The target is the DUF1496 domain-containing protein from Starkeya sp. ORNL1.

Target sequence: MRTVLLTLPFILMANAAFAQAGPNSLAMSCSTARATVQQGGAVIMYSGPDIFDRFVSNVSYCEGNEWTVPAWIPTEDNPHCLVGKRCKEIELNSR

Starting nanobody, numbered sequentially along the chain: QVQLVESGGGSVQAGGSLRLSCAASGRTSSIYNMAWFRQAPGKERENVAVIRWLGGRTYYAESVKGRFTISRDNAKNTVYLQMNSLKPEDTAVYYCAAEGDGPVSGDERSAFDYWGQGTQVTVSS

Computed backbone of the complex, before any changes:
């Protein structure tokens, strides 16, 4: 009977919806987002469906050739929340 | 909170040498990087050297490579800038700076949370 084969592919497609994980800045206050980064040390934080970055509380969570710069993301109560820092490669001006 | 105090500035003839010191006090266990900056009259402040507190890796601006050496004494919480073969264009106020676990700052142009008051270096021709 040919109808049994049509149900298996549908079951396998249902599992992809649970792969997304991580804090979402748009679902929290700026103070909560800042606390999340401070407590976690290094945190992947989302600010949209495919908009995310790695935020750090300090440079100890960066590579040996990096320092930090301030980082902003939108939150529930603040469109320009200073949430923490991002790692950036150390570069000195030739001037 | 970290406090930085520079010393060792002064006047010297071209070709001479000076050694700057920067003593850190307060929460010094949280310092991860230290640096020297300088600002000449009418110019923007520039980073001249950086030292990682852990591992001691150093970085230099092209204009000072081979002439300046940044070093540290962790027991004294002090960073040094040995300046050799000084030129008149090295004349500036030199600032010590530190990156640590200080408050998050909005100053995108600087990685450094703490700054000293500066020490004058004058190189006469």
């Amino acid at each position: 009977m040919r109808t049994v084969l049509l149900t298996l592919p549908f079951i396998l497609m249902a599992n992809a919806a649970f792969a997304q994980a991580g804090p979402n800045s748009l679902a929290m206050s700026c103070s909560t987002a800042r606390a999340t980064v401070q407590q976690g040390g290094a945190v992947i934080m989302y600010s949209g469906p495919d908009i995310f970055d790695r935020f750090v509380s300090n440079v100890s969570y960066c590579e040996g050739n990096e320092w930090t710069v301030p980082a902003w993301i939108p939150t529930e109560d603040n469109p320009h929340c200073l949430v923490g820092k991002r790692c950036k490669e150390i570069e000195l001006n030739s001037r | 909170q970290v406090q930085l105090v520079e010393s060792g500035g002064g006047s010297v003839q071209a070709g001479g040498s000076l050694r700057l010191s920067c003593a850190a006090s307060g929460r010094t266990s949280s310092i991860y990087n230290m640096a020297w900056f300088r600002q000449a009259p009418g110019k923007e402040r520039e980073n001249v050297a950086v030292i990682r507190w852990l591992g001691g890796r150093t970085y230099y601006a092209e204009s000072v490579k081979g002439r300046f050496t940044i070093s540290r004494d962790n027991a004294k919480n002090t960073v040094y800038l040995q300046m050799n073969s000084l030129k008149p264009e090295d004349t500036a106020v030199y600032y010590c700076a530190a990156e640590g676990d200080g408050p998050v700052s909005g100053d995108e142009r600087s990685a450094f949370d703490y700054w000293g008051q500066g020490t004058q270096v004058t190189v006469s021709s």

Every structure and outcome here is a computed prediction, with no affinity measurement behind it.

We begin with Glu99→Asp in the binder's CDR3, and the predicted effect is negative. Glutamate rests against target Val59 and hydrogen-bonds to target Thr68. Aspartate keeps the charge with a shorter reach, but the variant has no reliable pose to show what goes wrong. The starting design remains the running best.

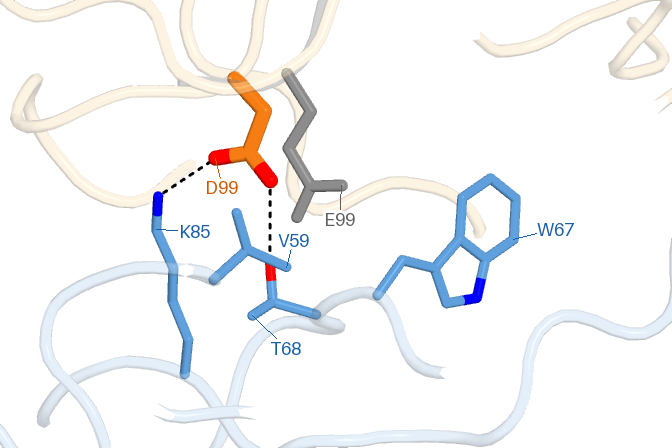
Glu99→Asp near target Val59, Trp67, Thr68 and Lys85, with the old side chain gray, the new one orange and target residues blue. In every panel, a dashed line is a polar contact in that particular model; the discussion ignores those that don't recur across predictions.

Next come Ser105→Lys, Gly106→Phe and Glu108→Gln, all in CDR3, and the score is essentially unchanged. The original residues only graze the target. Gln108 now lies against target Pro70, while Lys105 and Phe106 merely brush target Leu82, suggesting a peripheral stretch of loop. We keep none of them.

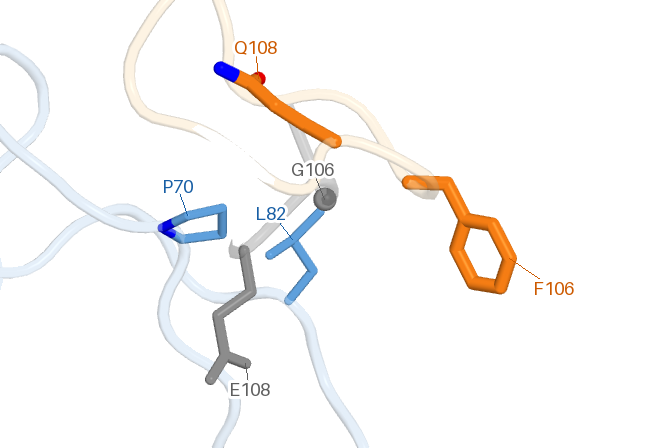
Glu108→Gln and Gly106→Phe beside target Pro70 and Leu82, with the designs superimposed.

Asn33→Met in CDR1, with Ser110→Thr in CDR3, is superior by the score. Asparagine hardly meets the target, whereas methionine packs against target Val59 and Trp67, nonpolar partners that suit its flexible, greasy side chain. Thr110 only skims target Pro70. Methionine is the likelier contributor, though the pair is not separated. Both enter the running best.

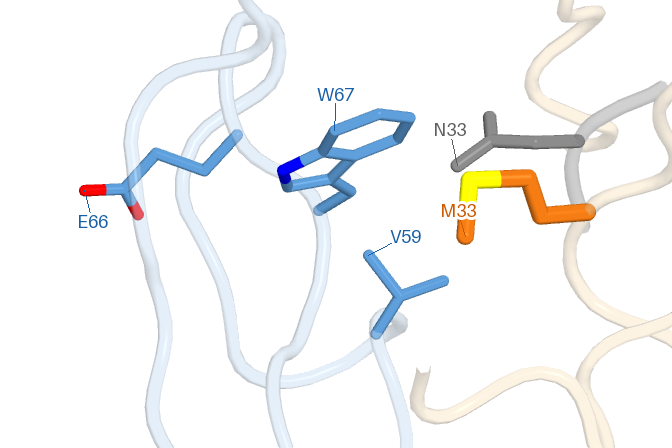
Asn33→Met beside target Val59, Glu66 and Trp67.

Now we combine Glu99→Asp, Val104→Phe and Ala111→Gly in CDR3. The predicted effect is positive. Aspartate, unfavorable alone earlier, here preserves hydrogen bonds to target Val59 and Thr68 and a salt bridge to target Lys85. Phe104 covers the same target residues as valine: Leu82, Gly84 and Lys85. Gly111 trades alanine's packing for a backbone hydrogen bond with target Thr68, perhaps because it can approach more closely. All three are carried forward, with no individual credit.

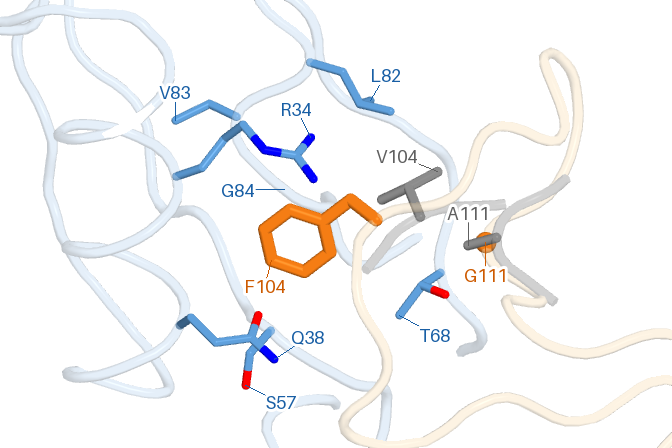
Val104→Phe and Ala111→Gly near target Arg34, Thr68, Leu82 and Gly84.

With Tyr59→Phe in CDR2, plus Asp99→Thr and Gly111→His, the variant is far inferior by the score. Without its hydroxyl, binder residue 59 loses a hydrogen bond to target Gly64. Thr99 gives up aspartate's hydrogen bonds and salt bridge. His111 gains contact with target Trp67 but drops the backbone bond to target Lys85. Any of these losses could matter.

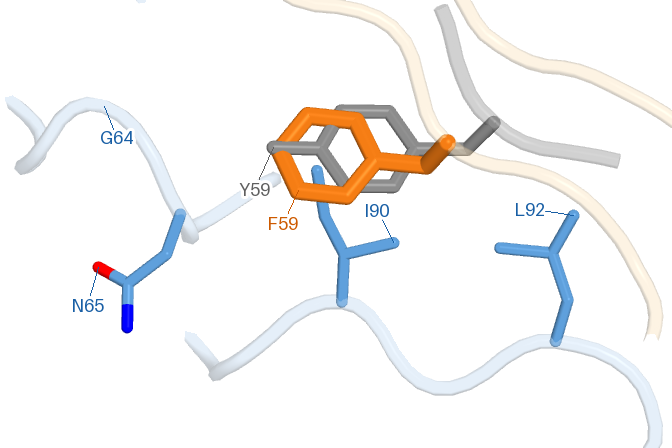
Tyr59→Phe among target Gly64, Asn65, Ile90 and Leu92.

Gly102→Phe in CDR3 has a roughly neutral predicted effect. Where glycine scarcely reaches target Gln38, phenylalanine lies against target Arg34, Val83, Gly84 and Lys85. Meanwhile binder Phe104 loses its packing on target Leu82 and Lys85, so the gains and losses may cancel. Glycine stays.

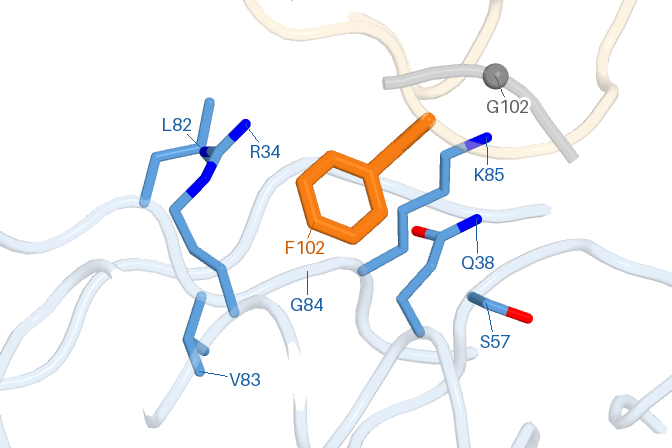
Gly102→Phe near target Arg34, Ser57, Val83, Gly84 and Lys85.

We turn to Arg52→Gly in CDR2, with Glu108→Asp and Asp113→Leu in CDR3. The predicted effect is strongly negative, and no dependable pose emerges. Arg52 hydrogen-bonds to the target backbone at Val59, Cys62, Glu63 and Gly64, and Asp113 pairs with target Lys85. Neither replacement can supply that chemistry, which probably matters more than shortening the peripheral Glu108.

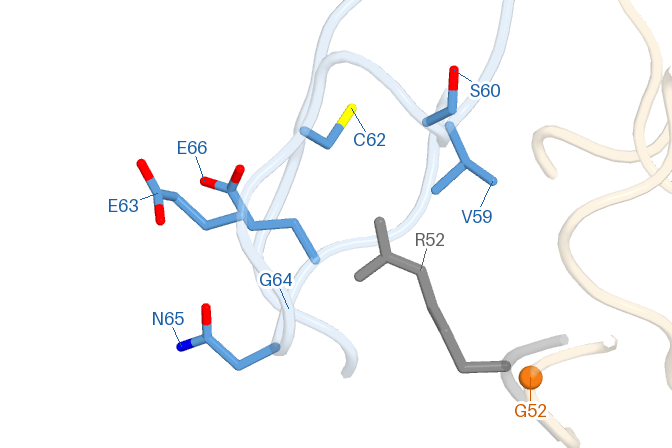
Arg52→Gly, overlaid on the earlier pose, beside target Val59 and Cys62 through Glu66.

Phe112→Leu, alone in CDR3, is inferior by the score. Phenylalanine sits against target Trp67, while leucine finds no lasting contact. Being hydrophobic is apparently not enough here, and the ring's reach and flat face seem to count.

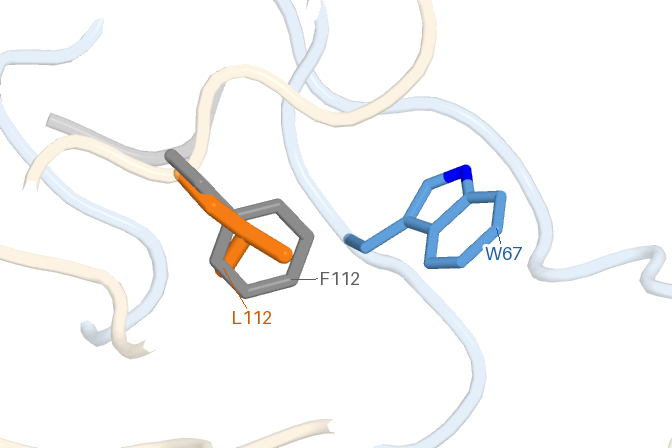
Phe112→Leu beside target Trp67.

For Val50→Leu and Arg52→Lys in CDR2, together with Thr110→Ile, the predicted effect is negative. Leu50 keeps target Trp67 but exchanges target Leu92 for Ile90, and Ile110 also reaches that tryptophan. Lysine still bonds to the target backbone, gaining Glu66 but losing its bonds to Val59 and Cys62. Its amine may substitute imperfectly for arginine's broad guanidinium group, although the other mutations cloud that reading.

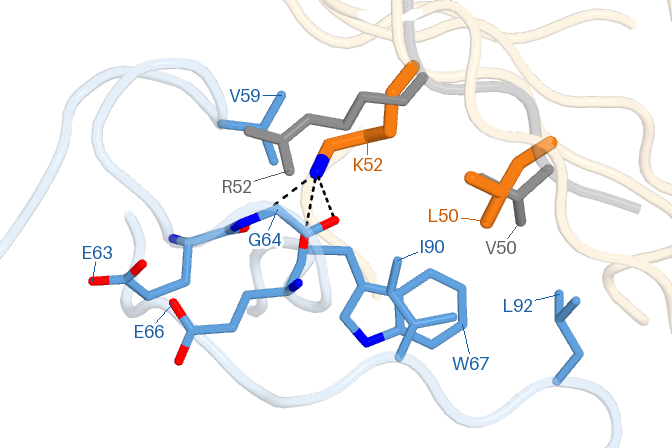
Arg52→Lys and Val50→Leu near target Val59, Glu63, Gly64, Trp67, Ile90 and Leu92.

Asp99→Asn, Gly100→His and Gly111→Met together make a variant far inferior by the score, with no trustworthy pose. Asparagine cannot form aspartate's salt bridge to target Lys85. The other mutations add bulk where Gly100 skirts target Asn58 and Gly111 bonds to target Thr68. Lost charge and crowding are both plausible causes.

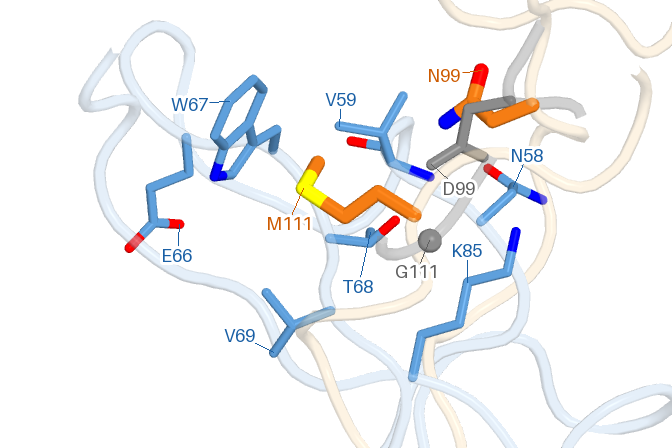
Gly111→Met and Asp99→Asn, overlaid on the earlier pose, near target Val59, Thr68 and Lys85.

Take Arg52→Leu and Arg57→Ile in CDR2, along with Gly100→Ser. Their predicted effect is sharply negative, and the placement is uncertain. Binder Arg57 and Gly100 make only glancing contacts, so suspicion falls on leucine, whose side chain cannot donate Arg52's hydrogen bonds.

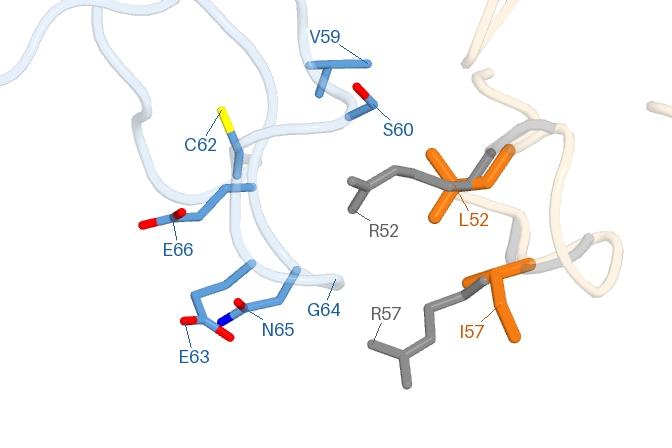
Arg52→Leu and Arg57→Ile, overlaid on the earlier pose, beside target Val59 and Cys62 through Glu66.

Gly111→Glu by itself is greatly inferior by the score. Glycine's backbone bonds to target Thr68 and Lys85 disappear, and glutamate only brushes target Trp67 and Thr68. Binder Asp99 also loses its bond to target Val59. Alanine was accommodated here, but a longer side chain seems to disturb the close backbone fit.

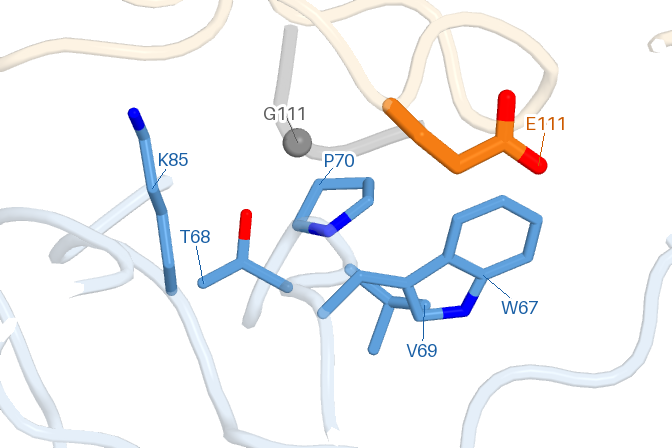
Gly111→Glu near target Trp67, Thr68 and Lys85.

Pairing Phe104→Tyr with Gly111→Ile gives a large negative predicted effect and no credible pose. Tyrosine adds a hydroxyl to the ring that lay against target Leu82, and isoleucine puts a branched side chain where glycine bonded to the target. Crowding at 111 would match the glutamate result, but tyrosine may share the blame.

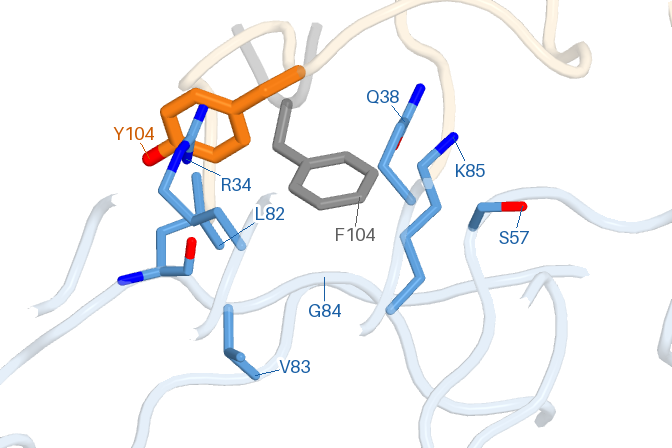
Phe104→Tyr, overlaid on the earlier pose, near target Arg34, Leu82, Gly84 and Lys85.

Phe104→Val restores the starting residue, and this variant is superior by the score. Valine retains the packing on target Leu82, Gly84 and Lys85, and its backbone gains a hydrogen bond to target Arg34. The smaller side chain may let the loop settle better. This also suggests that the earlier gain came from Asp99, Gly111 or both. Valine joins the running best.

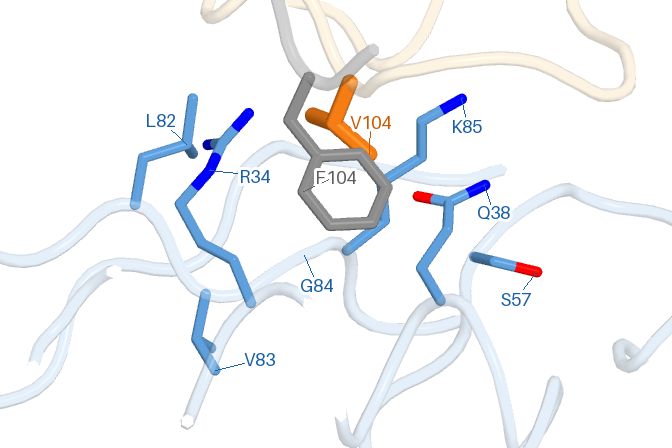
Phe104→Val near target Arg34, Leu82, Gly84 and Lys85.

Now Arg52→Ala, on its own: the predicted effect is heavily negative, with no convincing pose. In the running best, arginine bonds to the target backbone at Val59, Cys62, Glu63 and Glu66, which a methyl group cannot do. This isolates what the glycine and leucine variants implied, that Arg52 probably anchors the interface.

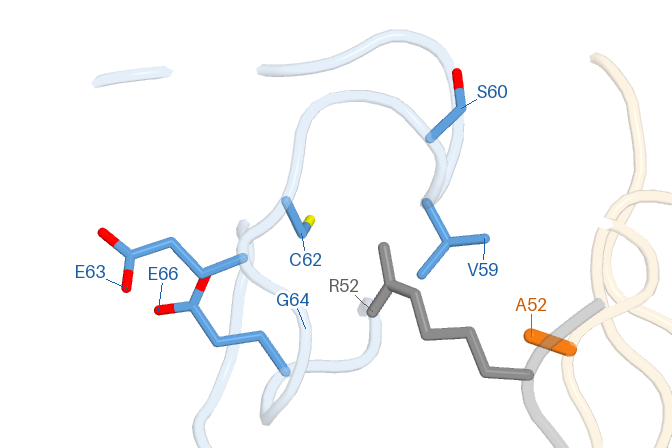
Arg52→Ala beside target Val59, Cys62, Glu63, Gly64 and Glu66.

The combination of Met33→Arg with CDR3's Asp107→Ile and Glu108→Phe is far inferior by the score, and its pose is unresolved. Both acidic residues only skim target Pro70. Met33, however, packs against target Val59 and Trp67, a nonpolar patch likely to suit a charge poorly.

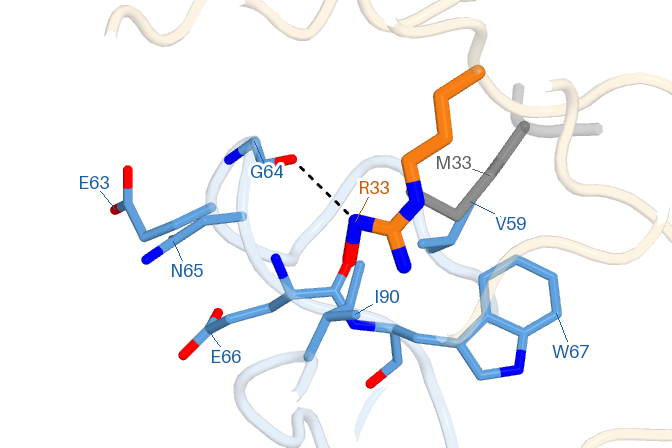
Met33→Arg near target Val59, Glu66 and Trp67.

From Tyr59→Arg, with Asp101→Gly and Gly102→Phe in CDR3, we get a strongly negative predicted effect. Binder Arg59 touches target Leu92, abandoning tyrosine's contacts with target Gly64 and Ile90. Hydrogen bonds from binder 101 to target Asn58 and from binder 102 to target Gln38 also go. Phe102 spreads over target Arg34, Val37, Gln38 and Ser57, apparently without compensating.

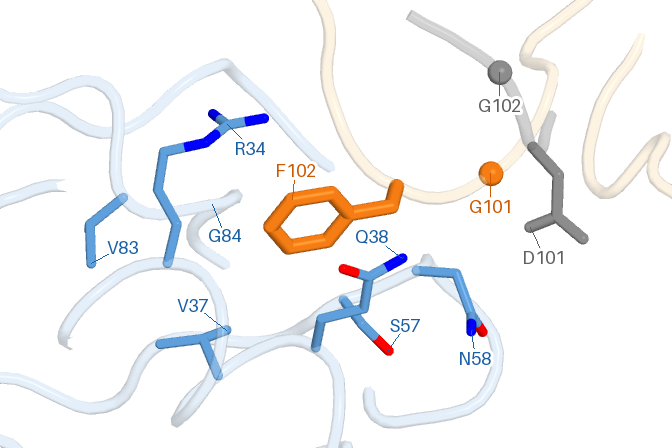
Gly102→Phe and Asp101→Gly near target Arg34, Val37, Gln38, Ser57 and Asn58, with the designs superimposed.

Gly102→Leu is inferior by the score. Leucine packs on target Gln38, Ser57 and Gly84, but glycine's backbone bond to that glutamine is lost. Binder Val104 also lets go of target Arg34, Leu82 and Gly84. As with the lone phenylalanine mutation, bulk at 102 seems to come at the expense of 104.

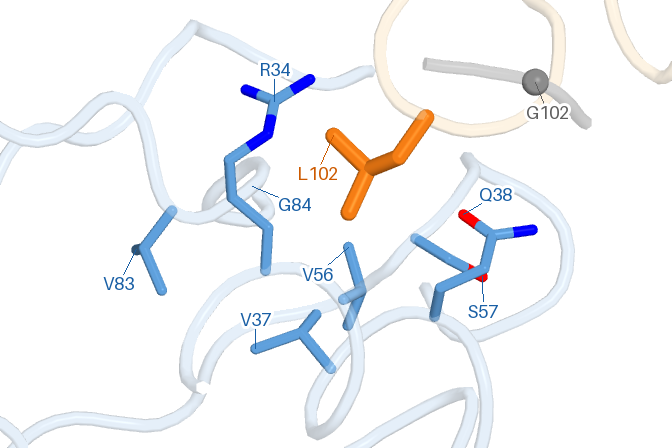
Gly102→Leu near target Gln38, Ser57 and Gly84, with the designs superimposed.

The overall best therefore carries Asn33→Met, Glu99→Asp, Ser110→Thr and Ala111→Gly. It is far superior to the start by the score, and its interface is confidently predicted.

Final sequence: QVQLVESGGGSVQAGGSLRLSCAASGRTSSIYMMAWFRQAPGKERENVAVIRWLGGRTYYAESVKGRFTISRDNAKNTVYLQMNSLKPEDTAVYYCAADGDGPVSGDERTGFDYWGQGTQVTVSS

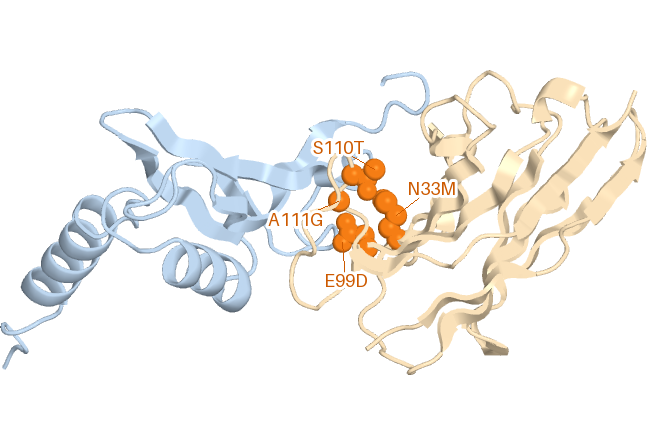
The final complex, with the target pale blue, the binder pale orange and the changed side chains as orange spheres.

So what does this target want? The predictions favor arginine at binder position 52, donating hydrogen bonds to the backbone around the target's Val59–Glu66 turn. They favor nonpolar cover for target Trp67 from binder Met33, Val50 and the aromatic Phe112, and retain binder Tyr59 against target Gly64 and Ile90. Target Lys85 is paired with acidic side chains at binder 99 and 113, though these contributions are not cleanly isolated. In CDR3, small residues fare well: glycine at 111 for backbone bonding, and a compact valine at 104 with glycine at 102 leaving it room. The predictions argue against removing Arg52, shrinking Phe112 or putting bulk at 111, and added contacts do little when they displace those already in place.